The target is a DUF1059 domain-containing protein from the Parcubacteria group, with the sequence: MSENKELKEAFKLTCHDVGVDCDVEFIGKDFEEIMKKASVHAAAEHNLPIIPPNIMKKCALALRGIYLDENGNEVKK

The starting binder is a 112-residue nanobody (VHH), with the sequence: EVQLVESGGGLVQAGGSLRLSCVASGIISSSGAYAWYRQPPGNERDWVATILGSYPVYADSVKGRFTVSRDNAKNTLYLQMNSLEPEDTATYYCWDKRHNIWGQGTLVTVSS

Structure prediction before any mutation:
């Protein structure tokens, strides 16, 4: 079942990826979706209402592709 | 699944321009994440630019001189390099971040 063709492709970014001491993770289909989630979180939890360009660059560089199983859990290829 | 082939490298004088291409054997995803890296002779591979969908990000050393773009109809990524300097001499690689697939590279030599 899980060994071929049923895995969903997604991207992942975490607060730790950009140097913030925070365990929150963001998963989405592309960078735009992830940054919408990250922007809301940064404003609410880190007092960062606008993500500055240097942080945006870190986010873009840290973004990585992942695969999800049918339950939404990250799995290896 | 996807194979990447870089081309367009060559010898160019300082101040010149060159456009690199990275042709994919599979579909270049409109939401995908792709990057250019370079490896100067005898050095480690350094990041040059990333394009996420339509959002480009550049290393400070190339900002304002290099432009990354994509042509989805041709399954091709481009790196336009202007105002080239001898320090830009390297083998340039394209990379598919989602699938961790690298091209074999194309050599760019910038003479002073």

The site spans a helical face of the target (Phe31, Met56, Lys57, Ala60 and Leu61), strand residues including Glu9 and Phe11, and loop residues including Leu63. Both chains are numbered sequentially, without an antibody numbering scheme. All structures and outcomes here are computed rather than measured, so every effect on binding is a prediction.

At the start, the binder's CDR2 residues Leu52 and Tyr55 meet the hydrophobic surface around target Phe31. From the framework, Trp47 lies against target Lys57 and Leu61, and Asp60 forms a salt bridge with that lysine. In CDR3, Lys97 hydrogen-bonds to the target backbone at Leu61 and Leu63, while Arg98 and His99 engage target Glu9.

By the model's reckoning, the L52R+R98Y variant is a weaker binder than the starting design. Binder Leu52 had rested against target Phe31, Ala60 and Leu63, while Arg98 made a salt bridge to target Glu9 and a hydrogen bond to the backbone of Lys29. The variant cannot be placed reliably, but putting a charge into a hydrophobic patch is a plausible cost.

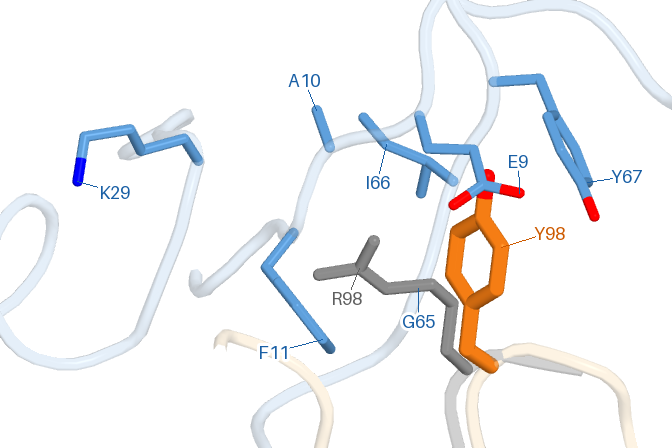
R98Y, with the variant laid onto the earlier pose, showing the old side chain in gray, the new in orange, and target residues including Glu9, Phe11 and Lys29 in blue. Only one of the repeated predictions is pictured each time, with dashes for its possible hydrogen bonds; only those that persist from model to model count as bonds in the text.

When T50F+L52M+Y55F is applied, binding is predicted to weaken. Binder Thr50 had only grazed target Leu61, and Tyr55 had covered target Phe31 and Met56. No dependable pose reveals what changes, although making all of these CDR2 residues hydrophobic is evidently not enough.

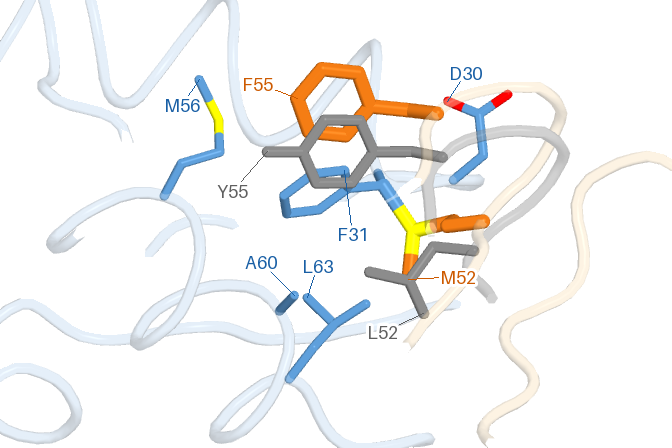
L52M and Y55F beside target Phe31, Met56, Ala60 and Leu63.

Should the binder carry A33L+T50L+Y55P, its predicted affinity falls. The new binding geometry is uncertain. Leucine may crowd target Phe11, which the small binder Ala33 already touched, and proline both removes the Tyr55 ring and constrains the CDR2 backbone.

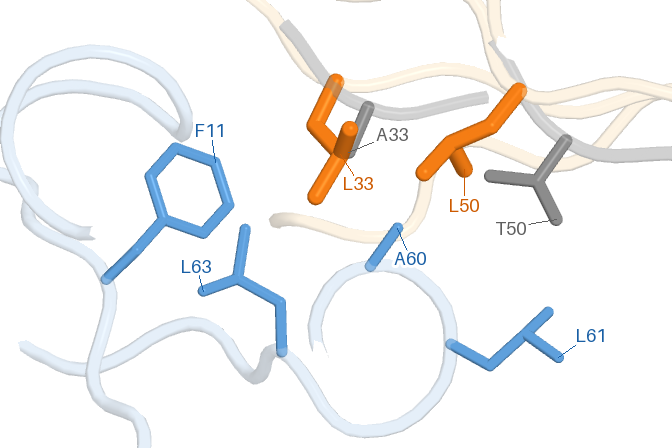
A33L and T50L with target Phe11, Ala60, Leu61 and Leu63.

The model rates I28T+A33G+R98M a stronger binder than the starting design. Binder Met98 gives up arginine's salt bridge and hydrogen bond, yet stays against target Glu9 and Phe11 and also reaches Gly65, Ile66 and Tyr67. A flexible, uncharged chain may suit this strand surface, though its effect is not isolated. In CDR1, Gly33 only brushes target Phe11, and position 28 has no persistent contact before or after. All three substitutions are carried forward.

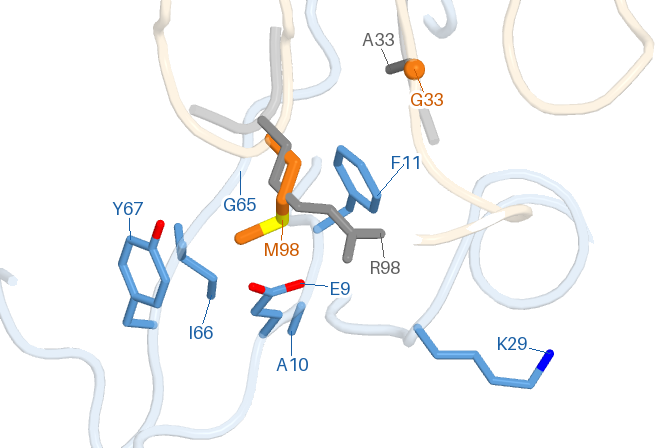
R98M and A33G with target Glu9, Phe11 and Gly65 to Tyr67.

With G32T+L52I+V57I added to this new best design, modelled binding weakens. Binder Ile52 keeps leucine's partners, Thr32 is as marginal to target Phe11 as glycine was, and binder residue 57 shifts from target Lys57 to Ala60. These modest changes do not clearly explain the loss.

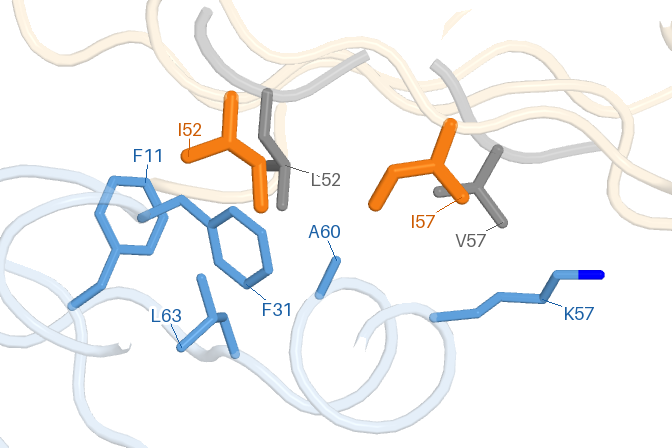
L52I and V57I near target Phe31, Lys57, Ala60 and Leu63.

If the binder instead carries L52Y+Y55N+K97I, its expected affinity drops sharply. No trustworthy pose emerges, but isoleucine cannot reproduce the side-chain hydrogen bonds from binder Lys97 to the backbone of target Leu61 and Leu63. The CDR2 residues facing target Phe31 change too, so separate parts of the interface may be disrupted at once.

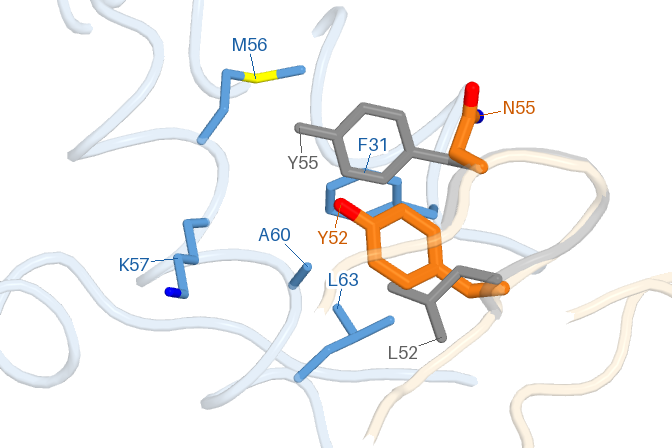
L52Y and Y55N, laid onto the earlier pose, with target Phe31, Met56 and Ala60.

By the model's estimate, G32K+T50I binds more strongly than the best design so far. Marginal contacts become substantial ones, with binder Lys32 lying against target Phe11 and binder Ile50 against target Leu61. The added aliphatic surface probably fills space beside these hydrophobic residues. Elsewhere, binder Lys97 gains a hydrogen bond to the backbone of target Ala60, while Met98 withdraws from target Gly65 to Tyr67. Both substitutions are kept.

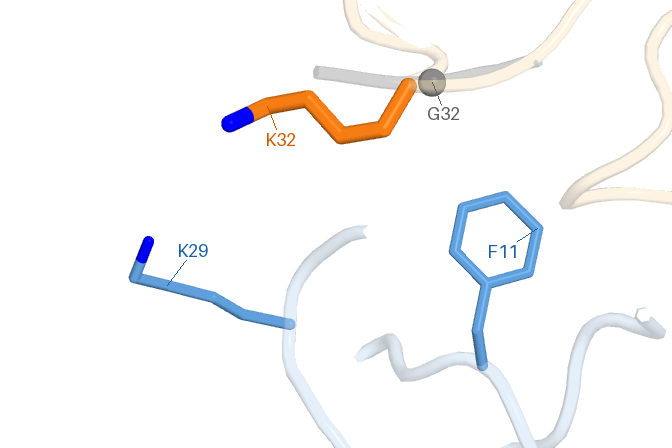
G32K beside target Phe11 and Lys29.

When S30K+K97R is introduced, binding is expected to weaken. Binder Arg97 retains lysine's hydrogen bonds and adds a backbone-to-backbone bond with target Gly65, but no longer nestles against target Leu63. Binder residue 30 loses a faint contact with target Glu9. The fit against Leu63 may matter more than the extra bond.

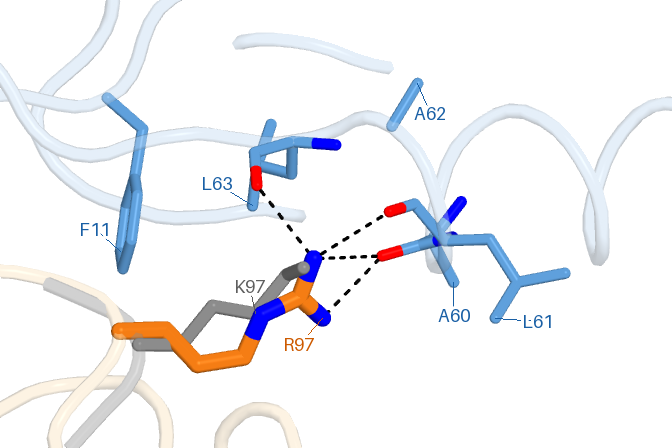
K97R with target Phe11 and Ala60 to Leu63.

Should the binder carry S30K+P56I+V57D, its predicted affinity rises. Binder Lys30 and Ile56 make no lasting target contact, and Asp57 touches target Lys57 less than valine did. Binder Ile50 moves from target Leu61 to Ala60, which Tyr55 now also meets, while Lys97 loses its bond to that alanine. A longer-range attraction between aspartate and target Lys57, or an adjustment of CDR2 without its proline, could help, but the contacts do not settle the cause. These substitutions join the best design so far.

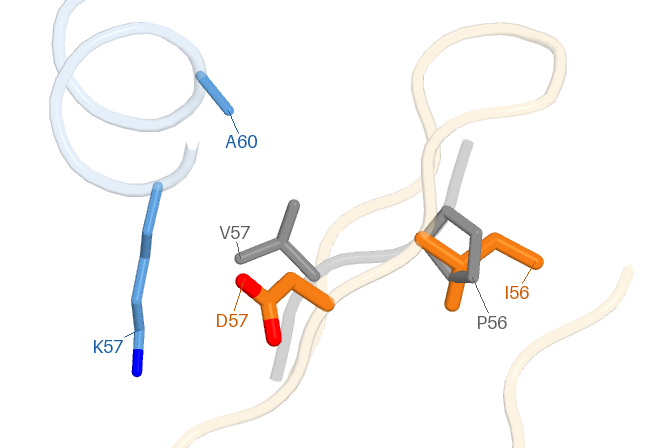
V57D and P56I with target Lys57 and Ala60.

The model judges K97H+M98L+H99Y a weaker binder than this updated design. Binder His97 bonds to the target backbone at Leu63 and Gly65, but loses lysine's bond to Leu61 and its close fit against Leu63. Binder Leu98 lacks methionine's contact with target Ala10, whereas Tyr99 preserves histidine's interactions with target Glu9. Reduced reach at positions 97 and 98 is one possible explanation.

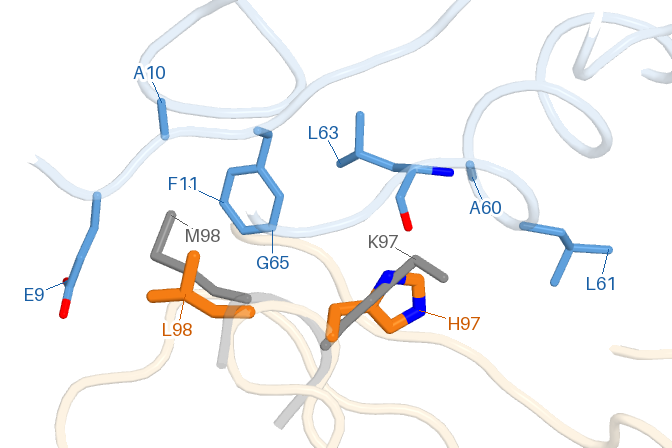
K97H and M98L with target Glu9 to Phe11, Leu61, Leu63 and Gly65.

When L52M+Y55E+M98G is applied, computed binding weakens greatly. The variant has no well-defined position on the target. Glycine removes the binder side chain that covered target Glu9, Ala10 and Phe11, and glutamate puts a charge where Tyr55 met target Phe31, Met56 and Ala60. Either could be costly.

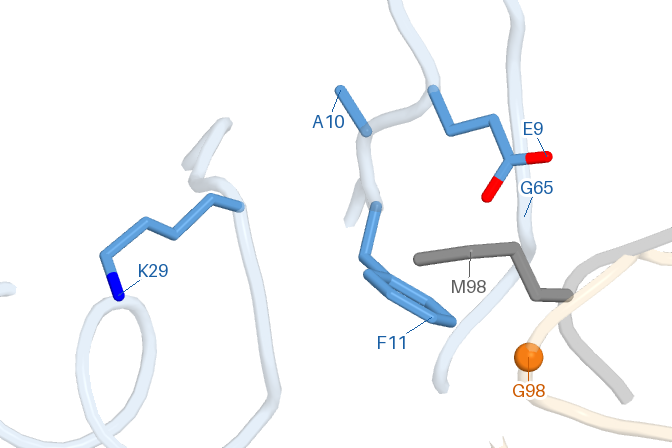
M98G beside target Glu9, Ala10 and Phe11.

If the binder carries L52I+D57Y, its modelled affinity declines. Binder Ile52 keeps target Phe31 but loses Ala60 and Leu63. The bulky binder Tyr57 settles against target Lys57 and Ala60, while binder Ile50 and Tyr55 leave that alanine and Lys97 regains its bond there. The new ring may be displacing more useful contacts.

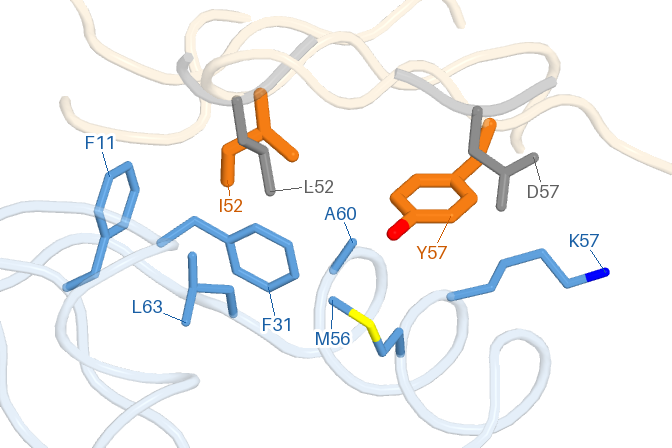
L52I and D57Y with target Phe31, Lys57, Ala60 and Leu63.

By the model's reckoning, K32G+K97I+M98K is a far weaker binder than the best design so far. Its placement is unresolved, but it removes the binder's Lys32 side chain from target Phe11, eliminates the hydrogen-bonding amine of Lys97 and adds a charge at position 98. Both variants containing K97I fare very poorly, which implicates that substitution without isolating it.

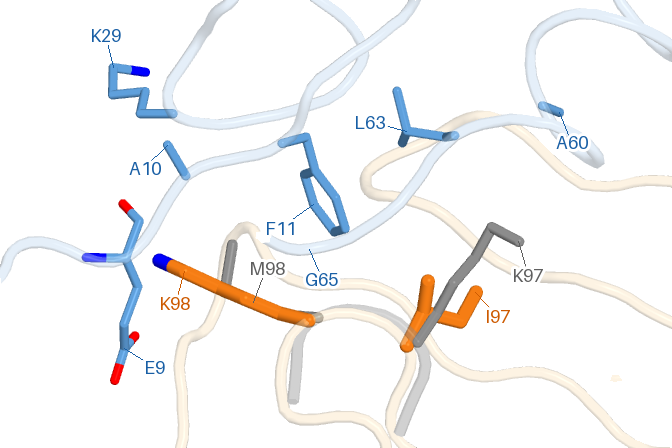
M98K and K97I, laid onto the earlier pose, with target Glu9, Phe11, Ala60 and Leu63.

With I27F+G33V in place, binding is predicted to weaken. Binder Phe27 loses isoleucine's glancing contact with target Tyr67. Binder Val33 engages target Phe11 more fully than glycine did, and Ser29 and Ser31 in the same loop gain contacts. However, binder Lys32, Leu52 and Met98 lose target Phe11, Leu63 and Ala10, respectively, suggesting that bulk at position 33 unsettles the surrounding fit.

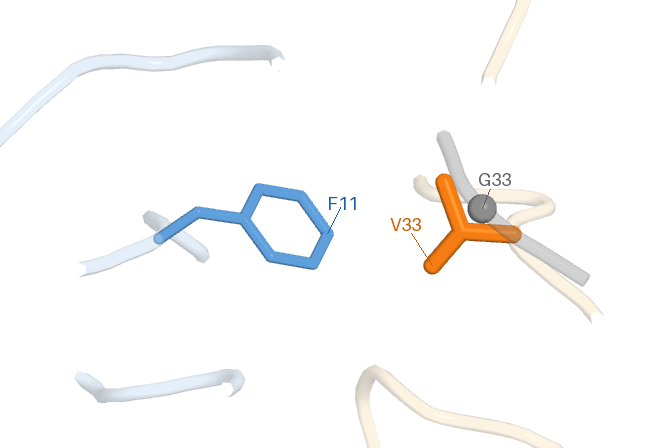
G33V beside target Phe11.

Should the binder carry I27R+Y55Q+M98L, its expected affinity falls. Binder Gln55 still meets target Phe31 but not Met56 or Ala60. Binder Leu98 keeps methionine's partners and adds a backbone hydrogen bond to target Lys77, while binder residue 27 remains peripheral. Loss of the broad tyrosine ring is the likeliest cause.

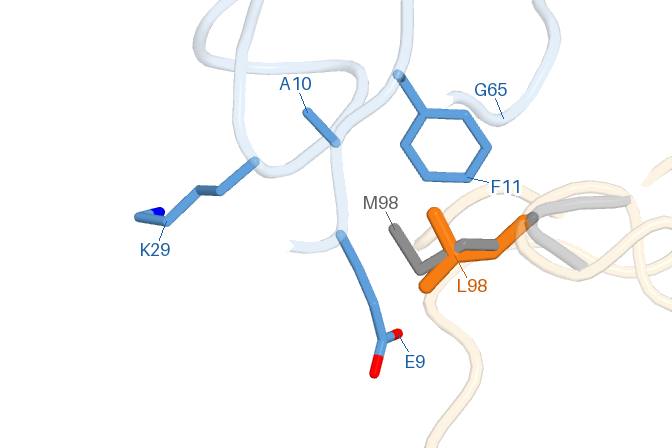
M98L with target Glu9, Ala10, Phe11, Lys29 and Gly65.

The model rates L52F+D57N a weaker binder than the best design so far. Binder Phe52 retains leucine's partners and adds target Phe11, and Asn57 makes fuller contact with target Lys57. Yet binder Asp60 loses its salt bridge to that lysine, and binder Lys97 and Met98 lose their close fit against target Leu63 and Ala10. The larger ring, the missing negative charge or both may be responsible.

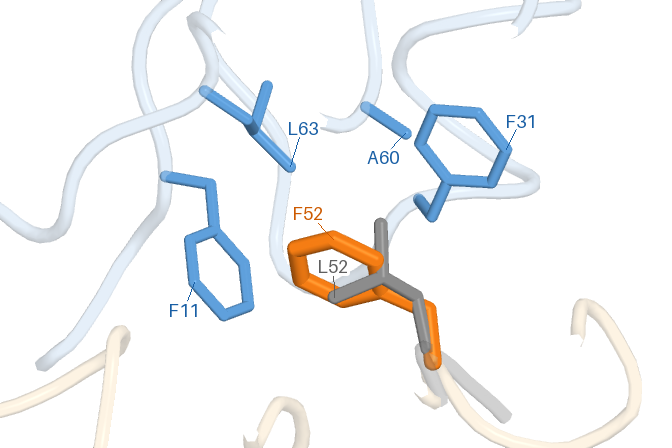
L52F among target Phe11, Phe31, Ala60 and Leu63.

The best design overall carries I28T+S30K+G32K+A33G+T50I+P56I+V57D+R98M. It is predicted to bind far better than the start, although its modelled interface is only moderately certain. Its sequence is: EVQLVESGGGLVQAGGSLRLSCVASGITSKSKGYAWYRQPPGNERDWVAIILGSYIDYADSVKGRFTVSRDNAKNTLYLQMNSLEPEDTATYYCWDKMHNIWGQGTLVTVSS

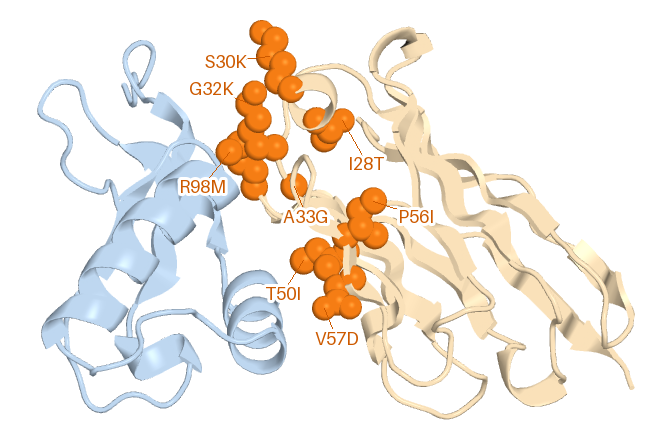
The final complex, with the target in pale blue, the binder in pale orange and the side chains that differ from the start as orange spheres.

The predictions favor a binder that covers the hydrophobic surface around target Phe31 and Ala60 with Leu52 and Tyr55, supported by Ile50, and reaches the backbone of target Leu61 and Leu63 with Lys97. Every variant that replaces binder Leu52, Tyr55 or Lys97 fares worse, even conservatively, though always alongside other substitutions. On the target strand from Glu9 to Phe11, the favored binder has a flexible, nonpolar Met98, a hydrogen-bonding His99 and a long Lys32 next to a minimal Gly33. Around target Lys57, it keeps Trp47, the backbone hydrogen bond of Tyr58 and the Asp60 salt bridge, with an acidic Asp57 nearby.

The same predictions argue against charge at binder positions 52 and 55, bulk at 33, a nonpolar residue at 97 and removal of the side chain at 98. They also caution against valuing a new contact for its own sake, since several variants gain one while losing established contacts and are predicted to bind more weakly.